# Substitutions at a nanobody interface with a DUF2203 family protein

The target, a DUF2203 family protein from Actinomycetota: MRYWTLDEATAALPHVREAVGRIRELVEAMQSSAEPNHAQPSGNGQVPGTRSERSAELETLVGELTDQGIVVRDPARGLIDFPAQSPSGREYLLCWLDGEDAIDWWHWPDAGFAGRTPLTSPPE

The starting binder, a 117-residue nanobody: DVQLVESGGGVVQPGGSLRLSCVASGYISDDYIMGWYRQAPGKEREKVAHIFPDGDTNYADSAKGRFTISRDESKNTVYLQMNSLRPEDTAAYYCRAFNLENLRLYWGQGTLVTVSS

Modelled complex:
Amino acid sequence: MRYWTLDEATAALPHVREAVGRIRELVEAMQSSAEPNHAQPSGNGQVPGTRSERSAELETLVGELTDQGIVVRDPARGLIDFPAQSPSGREYLLCWLDGEDAIDWWHWPDAGFAGRTPLTSPPE
Amino acid sequence: DVQLVESGGGVVQPGGSLRLSCVASGYISDDYIMGWYRQAPGKEREKVAHIFPDGDTNYADSAKGRFTISRDESKNTVYLQMNSLRPEDTAAYYCRAFNLENLRLYWGQGTLVTVSS
Repeated sequence: MRYWTLDEATAALPHVREAVGRIRELVEAMQSSAEPNHAQPSGNGQVPGTRSERSAELETLVGELTDQGIVVRDPARGLIDFPAQSPSGREYLLCWLDGEDAIDWWHWPDAGFAGRTPLTSPPE
Repeated sequence: DVQLVESGGGVVQPGGSLRLSCVASGYISDDYIMGWYRQAPGKEREKVAHIFPDGDTNYADSAKGRFTISRDESKNTVYLQMNSLRPEDTAAYYCRAFNLENLRLYWGQGTLVTVSS
């Protein structure tokens, strides 16, 4: 598993933000075309192409993030974790939600988003 | 969760053929993109081929014209037919499933292909 430093995750954030924004557009478009009695391929809004083309782009975007060791926790909300290692060697997660200006939060693997702690109180 | 088990790897001479199989545990819904990836020693893992829920396929340039991905839904199995094999095709080959409903990726353990004279 690759571990991220805060500096590395911060440097990656502009690219991650762009990818997450596109993922969210694709998820929304696919949910809209799955409406009852009207599920069919369409170029809804800013998401052109067939269902297969949108699905391929979605797989590519998610795959690119996960291949770098980034966790796409909740694609629809844009919730992202970067695995990291504390000074004591414990695994923790740098946590970012789309809309946040910076990576300001962390949590232990079992705490999740609801248990986020500000990085001003860093993991040990 | 889906477990993927690859088979069919082995040693073959240049110009030969192999057929890889990937058997999925549980039911693979219509919402999966199935694919093959490979990793040669000292290189990064790379895409070889994808097959989409509607049956459309996509290939890396290195695979076009030589490799064919296919699916047998009754056996919950995805195949990679590899023809005209070359030494540079020597790699571990991995099956990957992407669930379009929850956006999770699942990997197999890999099967080794060695192309040598």

Residues are numbered sequentially along each chain, not by an antibody scheme. Every structure and binding outcome described here was computed rather than measured.

The site lay mainly along the target's helical stretch from Arg51 to Asp67, where polar and charged residues flanked hydrophobic Leu58 and Val62. Pro75 lay nearby in a loop. Of the nanobody's three binding loops, CDR1 and CDR2 met the target around Ser52, Ser55 and Ala56, while CDR3 reached from Ser55 to Asp67 and across to Pro75. Each design was compared with the best so far, called the working design.

## 1. Position 58

Changing the binder's asparagine 58 to lysine was favored by the calculation, and the substitution was kept. Neither side chain at this CDR2 position touched the target consistently. The binder's Leu105 gained packing against target Val62, but no direct contact explained the benefit.

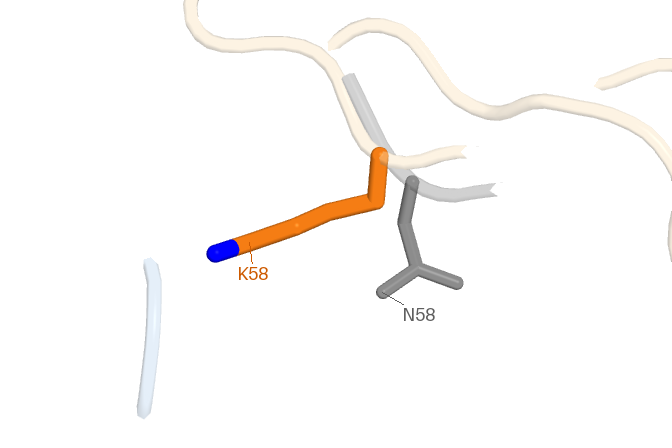
Asparagine 58 to lysine, with the old side chain gray and the new one orange; target residues, blue in other close-ups, were too distant to draw. Dashes in these pictures mark polar contacts in a single prediction; the discussion ignores those that don't recur across predictions.

## 2. Positions 31 and 33

Two CDR1 substitutions, aspartate 31 to asparagine and isoleucine 33 to leucine, were together predicted to strengthen binding, and both were carried forward. Position 31 gave up its salt bridge with target Arg51. Ile33 had packed against target Ser55 and Glu59, whereas Leu33 met only Glu59. Elsewhere, the binder's Leu103 gained contact with target Val62, and its Asp54 lost a hydrogen bond to target Ser52. The added hydrophobic packing may have outweighed the losses, though neither substitution could be credited alone.

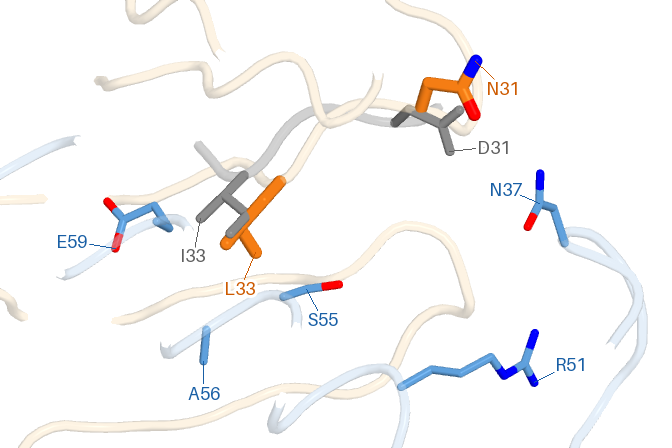
Isoleucine 33 to leucine and aspartate 31 to asparagine, near target Arg51, Ser55 and Glu59.

## 3. Positions 33 and 102

Returning leucine 33 to isoleucine while changing CDR3 asparagine 102 to threonine was inferior by the score. Ile33 recovered packing against target Ser55, and Thr102 grazed target Pro75, where asparagine had made no lasting contact. These additions did not explain the decline, and the pair was dropped.

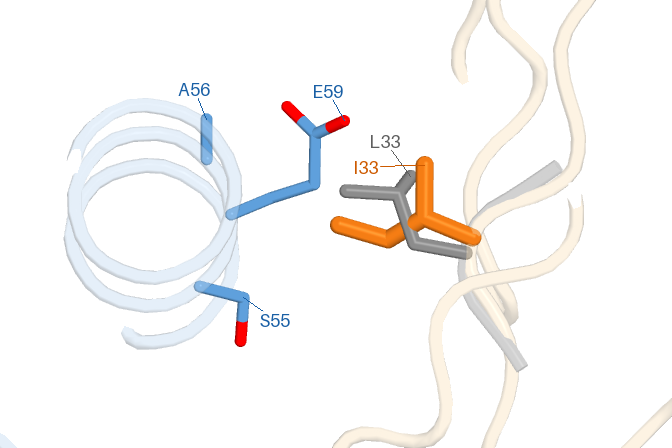
Leucine 33 to isoleucine, beside target Ser55, Ala56 and Glu59.

## 4. Positions 52 and 100

Changing CDR2 phenylalanine 52 to lysine and CDR3 leucine 100 to asparagine left predicted binding about the same, so the working design stood. The aromatic ring had covered target Ser52, Ser55 and Ala56, of which lysine retained only Ser52. Asn100 rested against target Ser55 as leucine had.

The binder's Leu33 picked up target Ala56 and its Asp54 regained the bond to Ser52, while its Lys47 lost a hydrogen bond to target Thr60. Gains and losses may have cancelled.

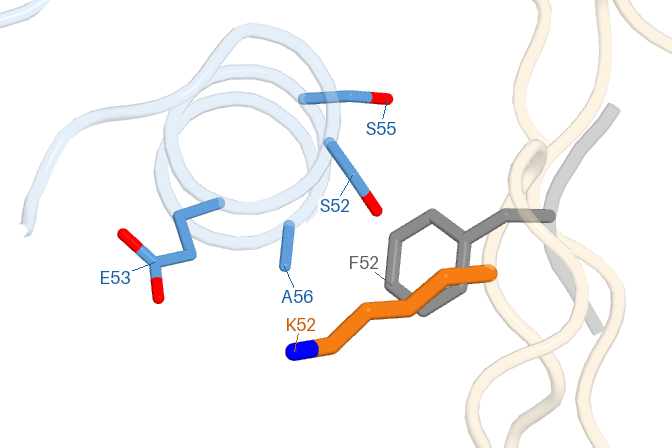
Phenylalanine 52 to lysine, with target Ser52, Glu53, Ser55 and Ala56.

## 5. Position 96

In CDR3, arginine 96 to serine was predicted to weaken binding greatly and was discarded. Arginine had both packed against target Glu59 and formed a salt bridge with it. With serine, the nanobody could not be placed reliably, probably because a short, neutral side chain supplied neither the reach nor the charge.

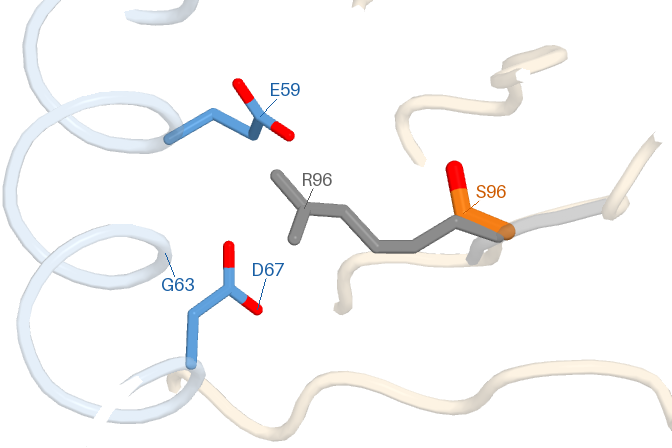
Arginine 96 to serine, overlaid on the working design's pose near target Glu59, Gly63 and Asp67.

## 6. Position 96

The calculation strongly disfavored changing the binder's arginine 96 to valine. No trustworthy complex emerged, and arginine stayed. Valine offered hydrophobic surface but no polar side-chain group, so it presumably left the carboxylate of target Glu59 short of a partner.

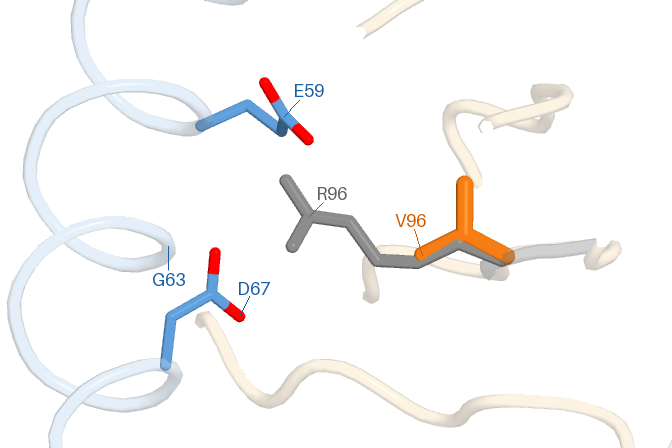
Arginine 96 to valine, superimposed on the working design's pose beside target Glu59, Gly63 and Asp67.

## 7. Position 98

The design changing CDR3 phenylalanine 98 to isoleucine was predicted to bind much more weakly and was set aside. The ring had lain against target Leu58, Glu59 and Val62, and without it the binding arrangement became uncertain. Since isoleucine is also hydrophobic, the ring's breadth and flat shape probably mattered.

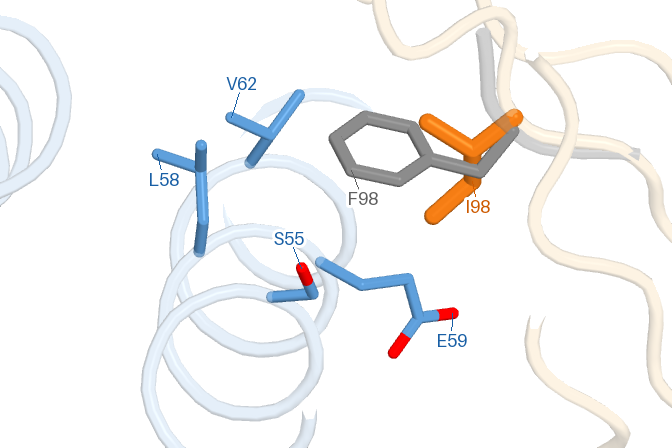
Phenylalanine 98 to isoleucine, laid onto the working design's pose with target Leu58, Glu59 and Val62.

## 8. Position 98

Changing the binder's phenylalanine 98 to glutamate was far inferior by the score, so phenylalanine remained. The prediction settled on no convincing placement. In the old arrangement, the new carboxylate would have faced hydrophobic Leu58 and Val62 and like-charged Glu59 on the target, likely a poor match on both counts.

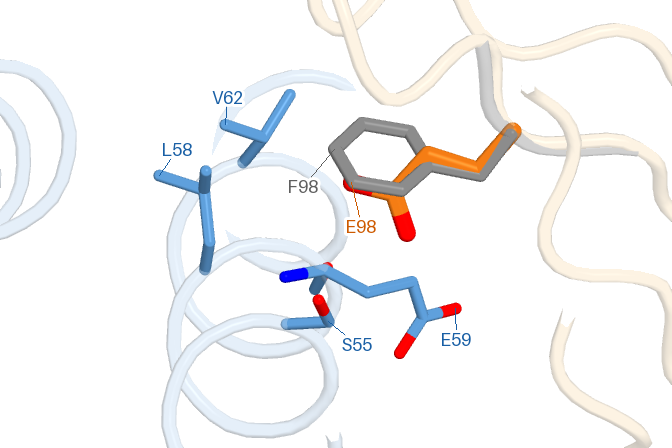
Phenylalanine 98 to glutamate, overlaid on the working design's pose at target Leu58, Glu59 and Val62.

## 9. Position 105

Leucine 105 to lysine, in CDR3, was heavily disfavored by the calculation and was not kept. Leucine had packed against target Val62, whereas the lysine variant had no dependable bound position. Putting a charge against a nonpolar surface carries a cost in lost hydration, which may explain the result.

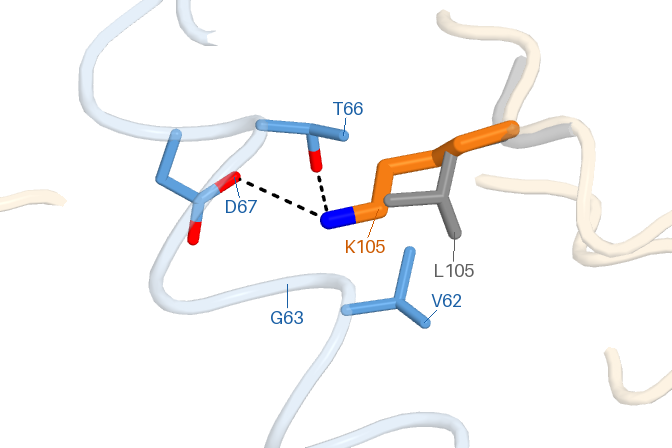
Leucine 105 to lysine, near target Val62, Gly63, Thr66 and Asp67.

## 10. Position 96

Changing the binder's arginine 96 to histidine was predicted to weaken binding, and arginine was retained. Histidine still packed against target Glu59, but a hydrogen bond replaced the salt bridge. The binder's Asp54 also gained a hydrogen bond to target Asn37. The decline was smaller than with serine or valine, suggesting that a polar contact with Glu59 preserved part of arginine's contribution.

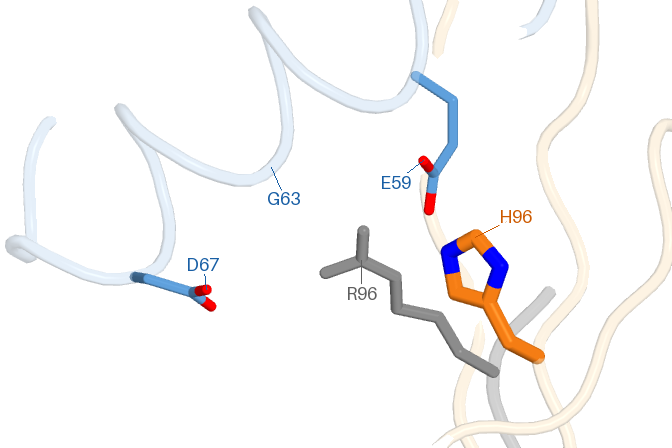
Arginine 96 to histidine, with target Glu59, Gly63 and Asp67.

## 11. Positions 30 and 33

A design combining aspartate 30 to asparagine with leucine 33 to lysine, both in CDR1, was predicted to bind far more weakly and was dropped. Asp30 had had no steady partner, while Leu33 had packed against target Glu59. The variant yielded no reliable complex. Disruption at position 33 seemed the likelier cause, but the pairing left that unproven.

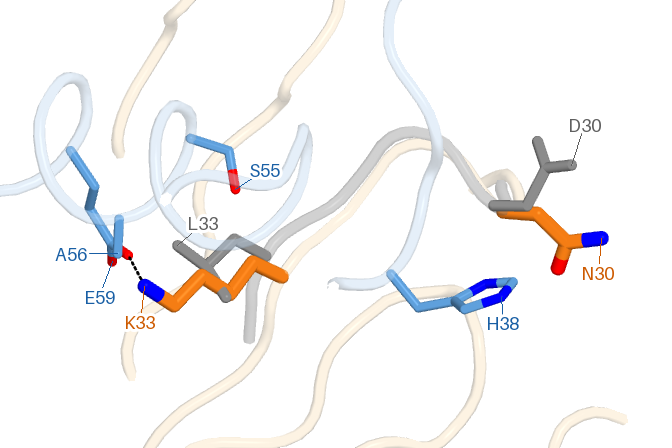
Leucine 33 to lysine and aspartate 30 to asparagine, near target His38, Ser55, Ala56 and Glu59.

## 12. Positions 31 and 56

CDR1 asparagine 31 to isoleucine, paired with CDR2 aspartate 56 to asparagine, was disfavored by the calculation, and neither was kept. Position 31 made no lasting contact in either form. Asp56 had hydrogen-bonded to target Ser52, which Asn56 only brushed, and the binder's Leu33 shifted from target Glu59 to Ser55. Either change in contacts could have contributed.

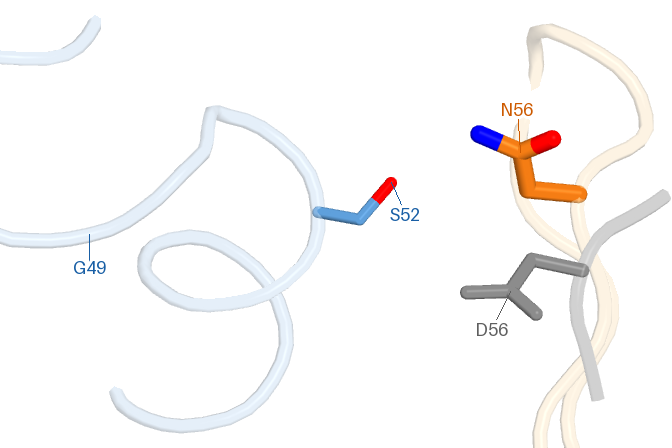
Aspartate 56 to asparagine, beside target Gly49 and Ser52.

## 13. Position 96

Arginine 96 to tyrosine made the binder markedly inferior by the score and was rejected. Where arginine had paired with target Glu59, tyrosine gave no well-defined interface. Bulk and a hydrogen-bond donor were apparently insufficient, perhaps because the rigid, uncharged ring could not aim its hydroxyl at the carboxylate.

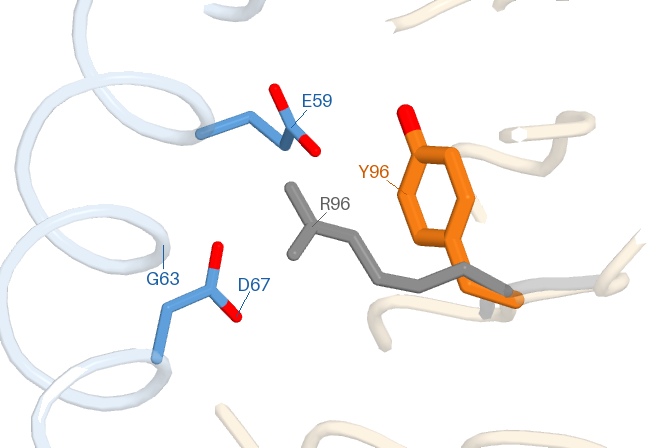
Arginine 96 to tyrosine, placed on the working design's pose near target Glu59, Gly63 and Asp67.

## 14. Position 56

The calculation was essentially indifferent to changing the binder's aspartate 56 to glutamine, and aspartate stayed. Glutamine preserved the hydrogen bond to target Ser52. Read alongside design 12, this suggested that reaching the serine mattered more here than carrying a negative charge.

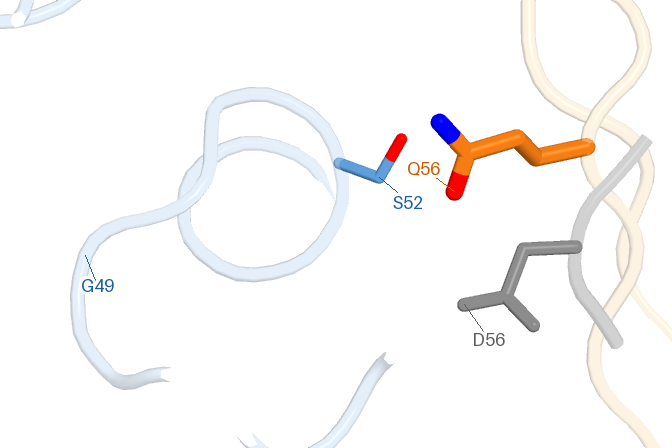
Aspartate 56 to glutamine, with target Gly49 and Ser52.

## 15. Positions 33 and 103

CDR1 leucine 33 to glutamine, together with CDR3 leucine 103 to threonine, scored about level with the working design and was not adopted. Gln33 traded packing against target Glu59 for hydrogen bonds to Glu59 and Ser55, including the serine's backbone, and also packed against Ser55. Thr103 kept leucine's contacts with target Leu58, Val62 and Pro75.

The binder's Leu100 and Leu105 gained packing against target Met30 and Glu59, respectively, while its Phe52 lost Ser55. Both polar replacements seemed to fit, although a gain from one could have hidden a loss from the other.

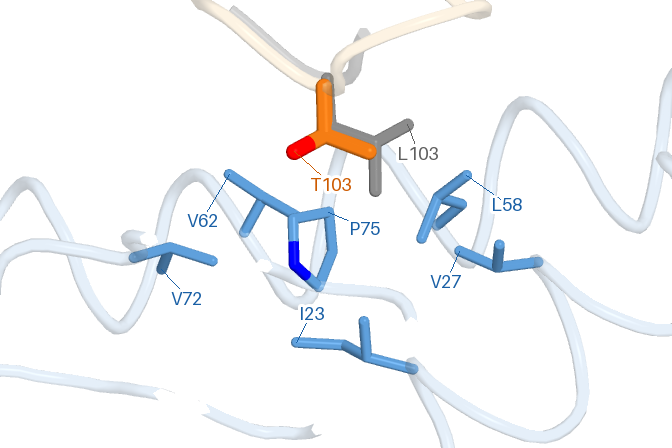
Leucine 103 to threonine, among target Ile23, Val27, Leu58, Val62, Val72 and Pro75.

## 16. Position 52

Changing the binder's phenylalanine 52 to aspartate was predicted to strengthen binding greatly, and the substitution was kept. A hydrogen bond to target Ser52 replaced the ring's packing against Ser52, Ser55 and Ala56. The binder's Leu33 and Asp56 gained packing against target Ser55 and Ser52, respectively, while its Lys47 lost the bond to target Thr60.

A small hydrogen-bond acceptor probably suited this polar surface and let its neighbors settle closer. The longer lysine in design 4 had made no such bond.

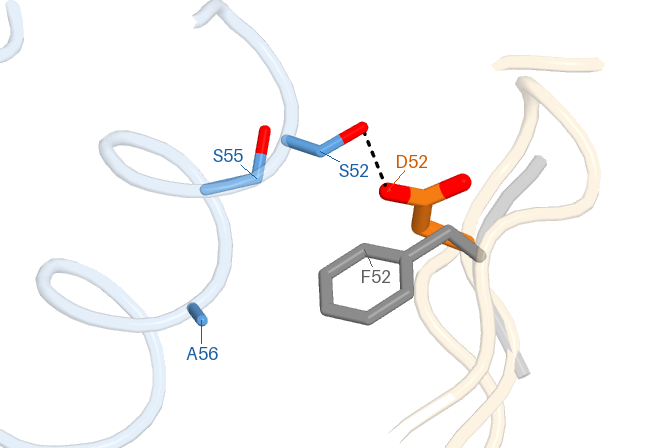
Phenylalanine 52 to aspartate, beside target Ser52, Ser55 and Ala56.

## The final design

Design 16 was the best overall: DVQLVESGGGVVQPGGSLRLSCVASGYISDNYLMGWYRQAPGKEREKVAHIDPDGDTKYADSAKGRFTISRDESKNTVYLQMNSLRPEDTAAYYCRAFNLENLRLYWGQGTLVTVSS

It carried Asn31, Leu33, Asp52 and Lys58, had a confidently modelled interface, and was predicted to bind far more tightly than the starting nanobody.

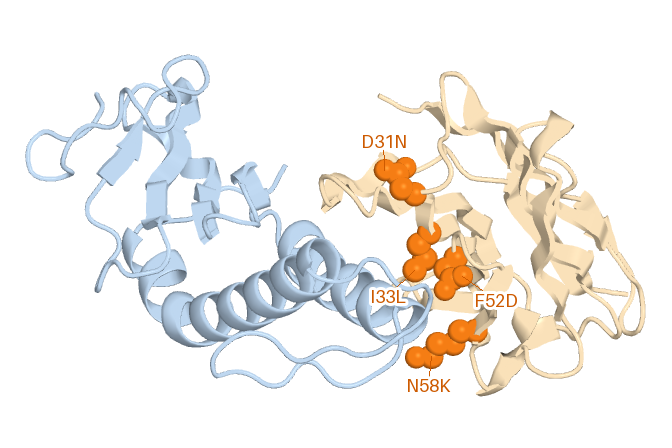
The final complex, with the target pale blue, the binder pale orange and side chains differing from the start as orange spheres.

## What this target wants from a binder

The predictions favored surrounding target Glu59 with partners: salt bridges from the binder's Arg96 and framework Lys47, and a hydrogen bond from its Tyr37. Of these, only Arg96 was varied, and every replacement was disfavored, histidine least.

Over the target's Leu58, Val62 and Pro75, they favored largely nonpolar CDR3 packing, with aromatic Phe98 and aliphatic Leu105. Leu103 also packed there, though threonine was tolerated alongside Gln33.

Near target Ser52, they favored hydrogen-bonding CDR2 side chains: aspartate at 52 and either aspartate or glutamine at 56. Between them, the binder's Asp54 paired with target Arg51.

The calculations argued against removing the binder's Arg96, replacing its Phe98 with a smaller or acidic residue, and putting lysine at 105 or, less certainly, at 33.